Tuning a helical minibinder against a DUF3568 family protein

The starting design is a 91-residue minibinder that lays two long helices across its target, a bacterial DUF3568 family protein. One end of the pair holds the target's hydrophobic N-terminal helix, the middle crosses its strands, and the other end meets a more polar helix near its C-terminus. All structures and effects on binding here are computed, not measured, and reflect how a structure prediction model judges the interface.

Target sequence: MKKLLSLMGAALIAAAFAQNYVDISIGGKFIMRLRAGYGNMSVEERARVIQERLNEHLGARLTAEQITLTEVRKDQQYEIYIRGRLLITVTPADAEAAKMSVKQLAEHWLKQLRQTLPELSARPPA

Starting binder: HHHELEELEEILEELVEMYLIADAIDEATEEQVEEAMEEEAKAAKSNPEKAKEAAKKIEKLMEIASKLFELKQSLQSKAMEVLAEIMELEQ

Backbone model:
């Protein structure tokens, strides 16, 4: 009985904070919501990889034109690149979870990246 | 100590409730983005002004999504702090 309230509190937090997606943000700006893994990566592992890739580009000035979309397979697979390096592969699993076509989702994420990353890049430390 | 623990548990429950409300609004915001994207796609050829209005709506919704993301993180952090205090006092 001595630990009843902490046990109840932990259970409440675990139930309430459970979610089936990972959000990617930079500098308080929401970028994308990942609801699916990729290959052998869980959604959490995939998000970590994408976050690391994003962070690598922020140390130098970035333009929207340096963020590009490539159609790998029509309506099935798209890739987003920054400075010619892969950021994310957009798949049917992502599209189904987002209730969009693969092309629509890829274009949405490209637009969000182009609207947010250039302003966040090459900021001096405070 | 018994009253302090009960007060902290009540605060924790309120923080979790606020998180769940913010999460519901976040889900509703995502649904509105999906709807606006469909509107944009349908209007892209035949009604460029309507497509442009849908695109602006999406931008505003993404700003709201950013604020909800920050709020949800703050509520989670505060809830974890309150739980840690409960755990400390129960020892």
């Amino acid at each position: 009985m001595k630990k009843l309230l902490s046990l109840m509190g932990a259970a409440l937090i675990a139930a309430a904070f459970a979610q089936n997606y990972v959000d990617i943000s930079i500098g308080g700006k929401f970028i994308m919501r990942l609801r699916a893994g990729y290959g052998n990566m869980s959604v959490e592992e995939r998000a970590r990889v994408i976050q690391e890739r994003l962070n690598e580009h922020l140390g130098a000035r970035l333009t929207a034109e340096q963020i590009t979309l490539t159609e790998v397979r029509k309506d099935q697979q798209y890739e987003i690149y920054i400075r010619g390096r892969l950021l994310i592969t957009v798949t049917p699993a992502d599209a189904e979870a987002a209730k969009m076509s693969v092309k629509q989702l890829a274009e949405h994420w490209l637009k969000q990246l182009r609207q947010t990353l250039p302003e966040l890049s090459a900021r001096p430390p405070a | 100590h018994h009253h302090e623990l009960e007060e902290l548990e009540e605060i924790l429950e309120e923080l979790v409730e606020m998180y769940l409300i913010a999460d519901a609004i976040d889900e509703a915001t995502e649904e509105q983005v999906e709807e606006a994207m469909e509107e944009e796609a349908k209007a892209a050829k035949s009604n460029p002004e309507k497509a442009k209005e849908a695109a602006k709506k999406i931008e505003k919704l993404m700003e709201i999504a950013s604020k909800l993301f920050e709020l949800k993180q703050s509520l989670q952090s505060k809830a974890m702090e309150v739980l840690a205090e409960i755990m400390e006092l129960e020892q």

Each mutant carries one or more swaps in the best binder so far, the incumbent.

Q: What do E27D and E59D do together? Binder Glu27 has no steady partner, while Glu59 hydrogen-bonds to target Gln115.

A: The mutant ranks better and becomes the incumbent. Asp59 keeps that bond and forms a salt bridge with target Lys111, which lets go of binder Glu40. Asp27 finds no partner, so the new charge pair is the likelier cause, though neither swap is tested alone.

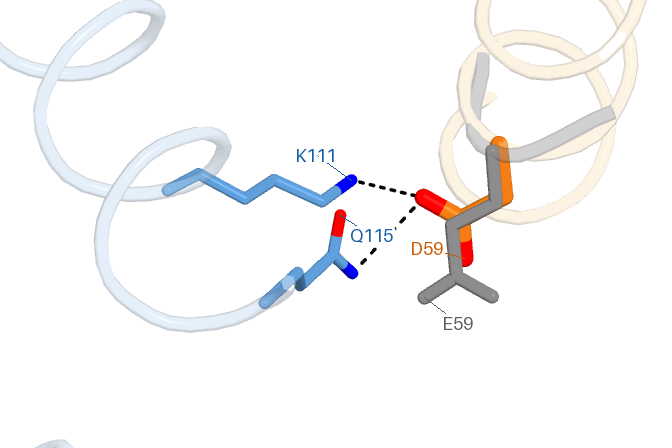
E59D beside target Lys111 and Gln115, with the old side chain gray, the new one orange and target residues blue. Dashes in these pictures mark polar contacts in a single prediction; the text goes by what most predictions agree on, which may be fewer bonds.

Q: What about I11L with S66T? Binder Ile11 makes no lasting target contact, and Ser66 hydrogen-bonds to the backbone of target Phe30.

A: Predicted affinity decreases sharply. Leu11 stays unengaged, while Thr66 loses the bond and only grazes Phe30. Threonine's extra methyl may fit poorly so close to the strand, although I11L could share the blame.

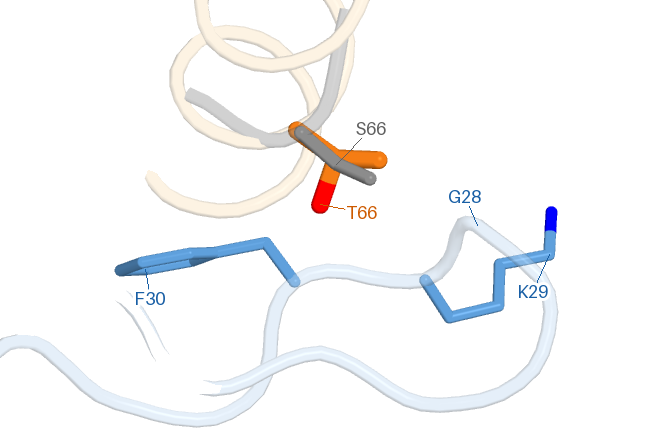
S66T beside target Gly28, Lys29 and Phe30.

Q: How does E90D fare? Binder Glu90 rests against target Lys3, Leu5 and Ser6, hydrogen-bonding to the backbone of the latter two and to the serine side chain.

A: It ranks far worse. Asp90 keeps the Ser6 bonds and touches target Lys2, but target Leu5 loses its backbone bond and its packing with binder Glu9 and Ile86. A shorter acid may pull the start of the target helix out of position.

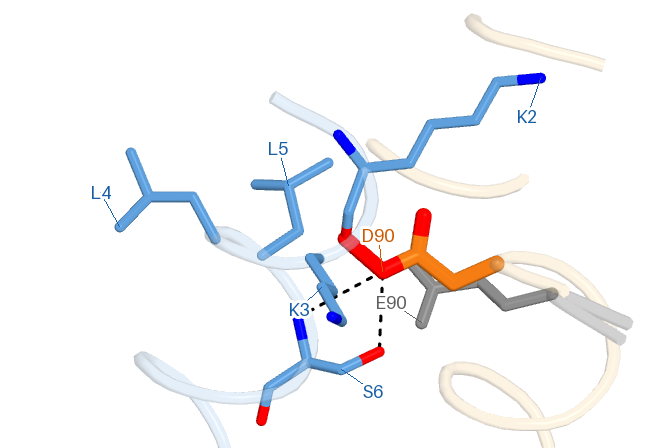
E90D with target residues Lys2 through Ser6.

Q: What happens with E38R, where binder Glu38 has no regular contact with the target?

A: The ranking is essentially unchanged, and the incumbent stays. Arg38 reaches the backbone of target Lys99 with a hydrogen bond, but gains and losses elsewhere may cancel any benefit.

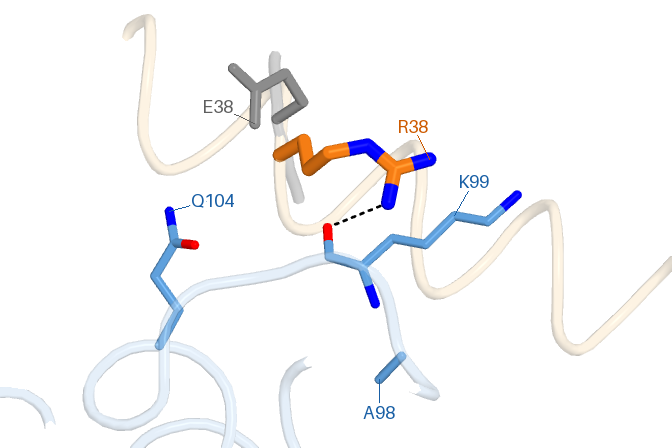
E38R near target Ala98, Lys99 and Gln104.

Q: How about L83M plus E90Q? Binder Leu83 nestles among target Ser6, Gly9, Ala10 and Ile13, and Glu90 bonds to target Leu5 and Ser6.

A: This mutant is predicted to bind more weakly. Met83 retains only Ala10 and Ile13, while Gln90 bonds to Ser6 and the backbone of target Lys2. Packing thins along the target helix, and either swap could be responsible.

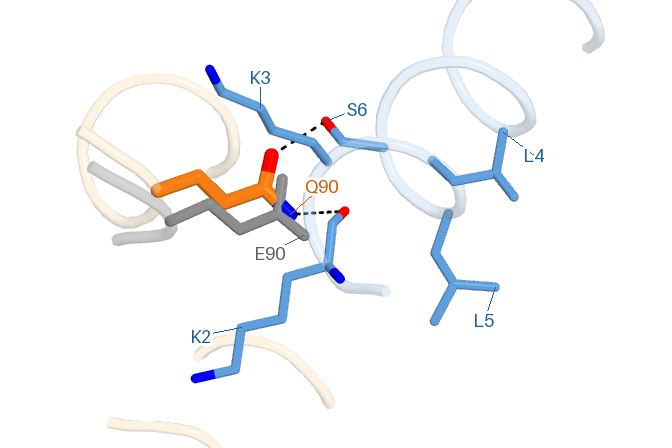
E90Q alongside target Lys2 through Ser6.

Q: What comes of K72V with E90L? Binder Lys72 hydrogen-bonds to target Tyr21 near the like-charged Arg33, and Glu90 holds target Lys3, Leu5 and Ser6.

A: The predicted effect is strongly negative. The model cannot place the binder reliably, so there are no new contacts to interpret. Both swaps remove hydrogen-bonding side chains, which may contribute.

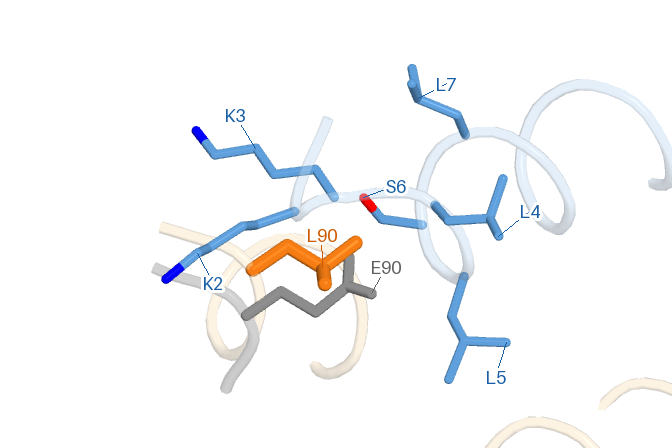
E90L, laid onto the incumbent's pose, with target Lys2 through Leu7.

Q: What do E9P and V16K do? Binder Glu9 leans on target Leu5, and binder Val16 on target Leu12.

A: The pair ranks far worse, with no trustworthy binding arrangement. Chemistry suggests two possible causes: proline disrupts helices, and lysine brings a charge to a greasy surface.

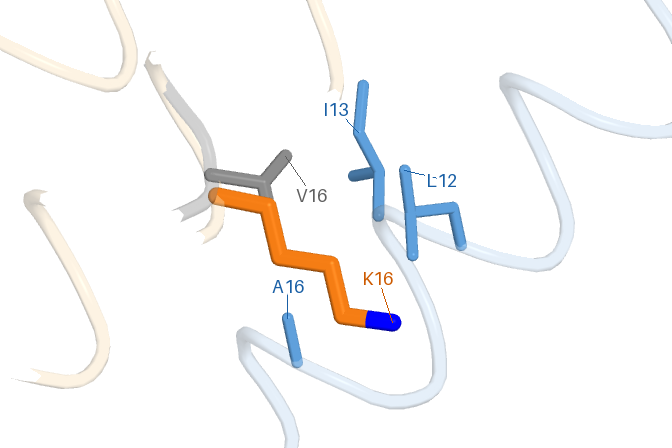
V16K, overlaid on the incumbent's pose, near target Leu12, Ile13 and Ala16.

Q: Where does D59T lead? Binder Asp59 pairs with target Lys111 and hydrogen-bonds to Gln115.

A: Predicted affinity decreases. Thr59 makes neither interaction and merely brushes Lys111. Because this swap comes alone, it supports the idea that an acid here suits the target's positive charge and neighboring amide.

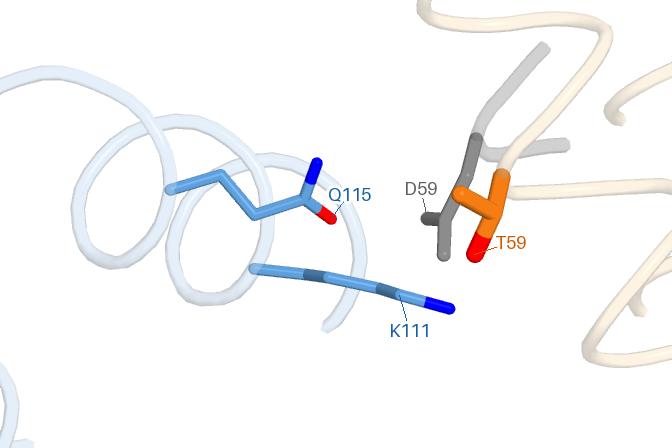
D59T beside target Lys111 and Gln115.

Q: What about E7K, E30Q and E38R together? Binder Glu7 and Glu38 lack steady partners, while Glu30 forms salt bridges with target Arg33 and Arg35.

A: The predicted effect is positive, and all three swaps carry forward. Lys7 stays free, Gln30 lies against target Phe30 and Arg33, and Arg38 touches target Lys99 while bonding to the Ala98 backbone. Binder Asp27 and Glu34 now pair with target Arg33 and Arg35, respectively. Since E38R alone made little difference, this reshuffling of charge partners may matter, but no single swap can claim the gain.

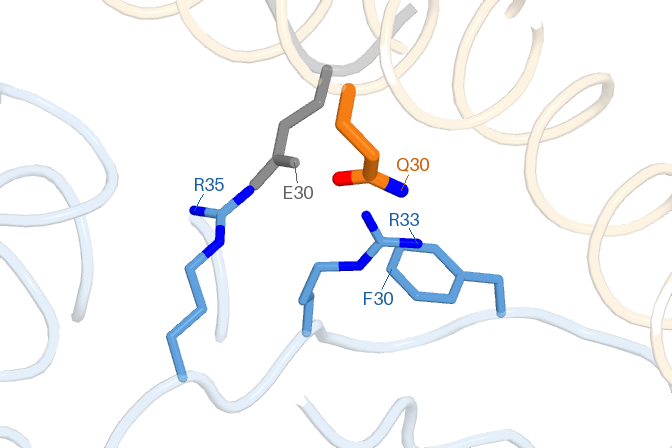
E30Q among target Phe30, Arg33 and Arg35.

Q: How does L20F do, given that binder Leu20 sits against target Ala16?

A: It ranks worse. Phe20 still meets Ala16, but nearby packing shifts: binder Val16 moves from target Leu12 to Ile13, and binder Met80 from target Ile13 to Phe17. The ring may be too bulky for the existing fit between helices.

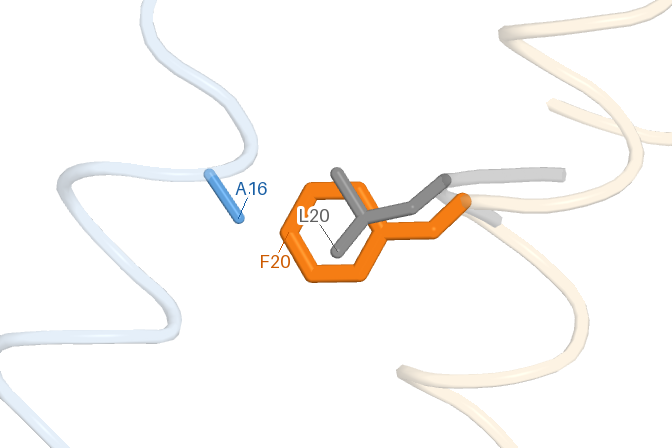
L20F next to target Ala16.

Q: What follows from D27A, A41P and E90Q? Binder Asp27 pairs with target Arg33, Ala41 touches target Gln104, and Glu90 bonds to target Leu5 and Ser6.

A: Weaker binding is predicted. Ala27 and Pro41 lose their partners, and Gln90 again bonds to target Ser6 and the Lys2 backbone. A missing salt bridge, a proline in a helix and the rearranged end are all plausible costs.

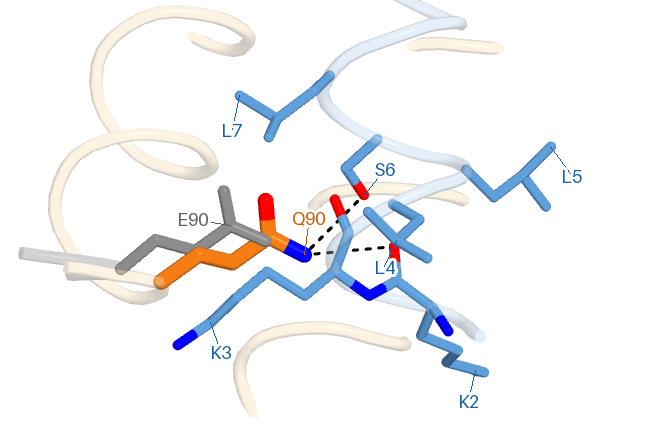
E90Q with target Lys2 through Leu7.

Q: What does M37V change? Binder Met37 lies against target Met100 and His108.

A: Predicted affinity increases, making this the incumbent. Val37 keeps both partners, binder Glu40 regains its salt bridge to target Lys111, and binder Met62 picks up target Ile31. A compact hydrophobic side chain may let its neighbors settle closer.

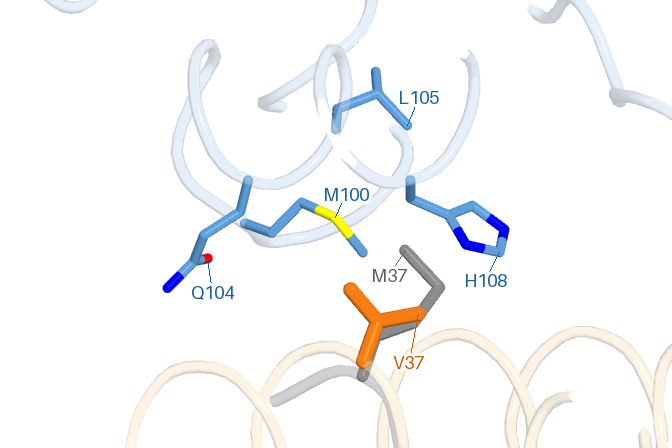
M37V near target Met100, Gln104, Leu105 and His108.

Q: And E90M? Binder Glu90 still contacts target Lys3 and hydrogen-bonds to Leu5 and Ser6.

A: The predicted effect is roughly neutral, so glutamate stays. Met90 only skims Leu5, the hydrogen bonds vanish, and some packing along the target helix goes too. The contacts do not explain this tolerance, which warns against treating those bonds as essential or blaming earlier declines on lost packing alone.

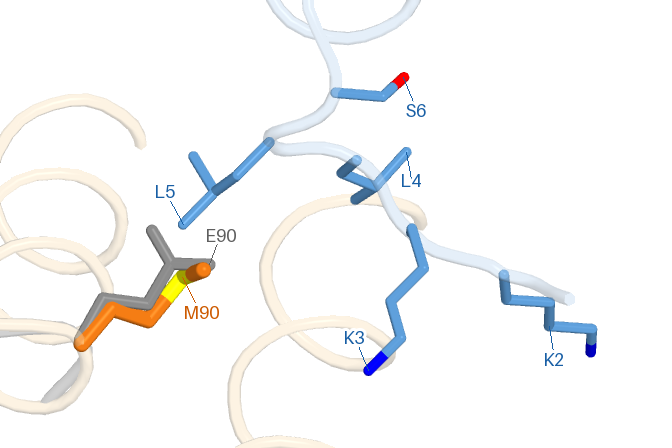
E90M beside target Lys2 through Ser6.

Q: How do L12K and M62F fare? Binder Leu12 touches target Gly9 and Ile13, while Met62 contacts target Phe30, Ile31 and Gln112.

A: The mutant is predicted to bind much more weakly. Lys12 leaves its site for target Leu5, and Phe62 trades target Ile31 for Thr116. A charge probably suits the hydrophobic helix poorly, though the rigid ring may also disturb the fit.

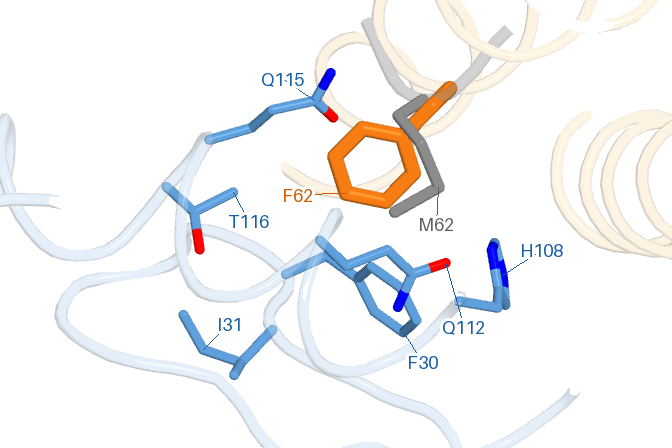
M62F among target Phe30, Ile31, Gln112 and Thr116.

Q: What happens with A55W, M62N and Q76V? Binder Ala55 hardly reaches target Lys111, Met62 sits against target Phe30, Ile31 and Gln112, and Gln76 meets target Phe17.

A: Together they rank far worse. Trp55 covers target Lys111 and Gln115, and Val76 keeps Phe17, but Asn62 offers only a hydrogen bond to Gln112. Lost hydrophobic packing at position 62 is a reasonable suspect, though the other swaps cannot be cleared.

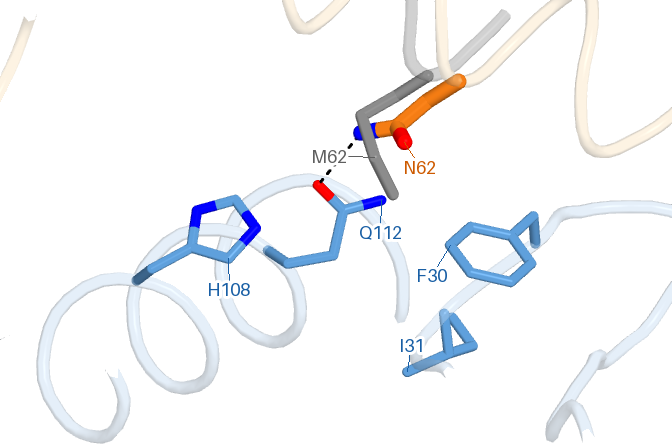
M62N among target Phe30, Ile31, His108 and Gln112.

Q: What about D26Y? Binder Asp26 forms a salt bridge with target Arg33 but also lies near the negatively charged target Asp23.

A: Predicted affinity decreases steeply. Tyr26 touches and hydrogen-bonds to target Asp23, but the salt bridge is gone, as is the bond between the binder's own Asp23 and target Tyr21. Relieving the repulsion apparently cannot make up for disturbing this polar network.

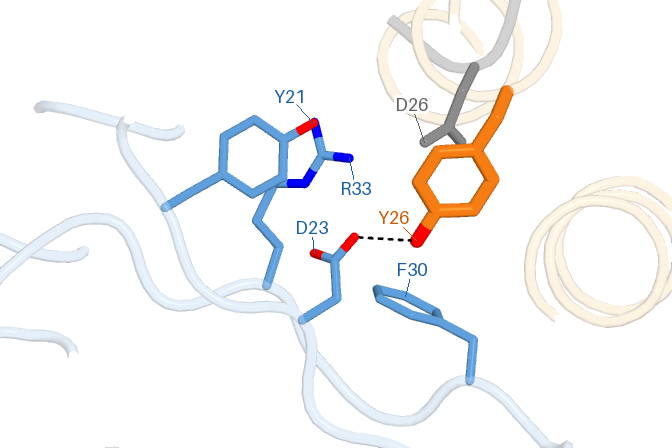
D26Y with target Tyr21, Asp23, Phe30 and Arg33.

Q: How does Q30Y turn out? Binder Gln30 rests on target Phe30 and Arg33.

A: It ranks about level with the incumbent and is not kept. Tyr30 holds both contacts and adds target Arg35, while binder Arg38 loses a bond to the backbone of target Lys99. There seems to be room for a ring, but little to gain.

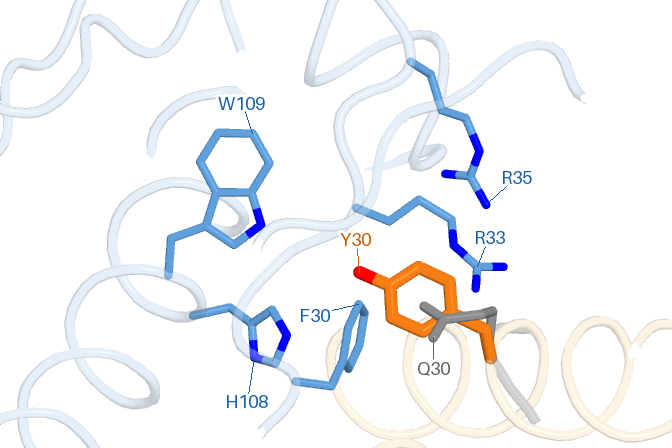
Q30Y near target Phe30, Arg33 and Arg35.

The best design overall is the incumbent that emerged with M37V. It carries E7K, E27D, E30Q, M37V, E38R and E59D, ranks far better than the start, and has a confidently predicted interface.

Final binder: HHHELEKLEEILEELVEMYLIADAIDDATQEQVEEAVREEAKAAKSNPEKAKEAAKKIDKLMEIASKLFELKQSLQSKAMEVLAEIMELEQ

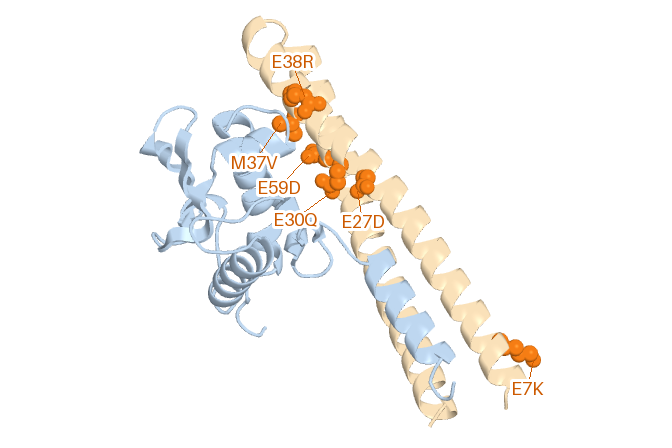
The final complex, with the target pale blue, the binder pale orange and side chains that differ from the start as orange spheres.

So what does this target want? Along its N-terminal helix, the predictions favor a hydrophobic binder face built from Leu12, Val16, Tyr19, Leu20, Met80, Leu83 and Ile86. Avoid phenylalanine at 20, and be wary of lysine on this face or proline within the binder's helix, although those appear only alongside other swaps. At binder position 90, glutamate and methionine rank alike, aspartate ranks far worse, and glutamine and leucine occur only in combinations that lose ground.

Across the target's strands, the favored binder keeps a small Ser66 bonded to the backbone and a flexible, hydrophobic Met62 against target Phe30 and Ile31. Binder acids at 26, 27 and 34 meet target Arg33 and Arg35, while binder Asp23 and Lys72 bond to target Tyr21. Binder position 30 accepts glutamine or tyrosine, but tyrosine should be avoided at 26.

Toward the target's C-terminus, the predictions favor a compact valine at binder position 37 and aspartate rather than threonine at 59, within reach of target Lys111, though that salt bridge is not steady in the final model. Overall, they reward close fit and well-placed charges more than added bulk.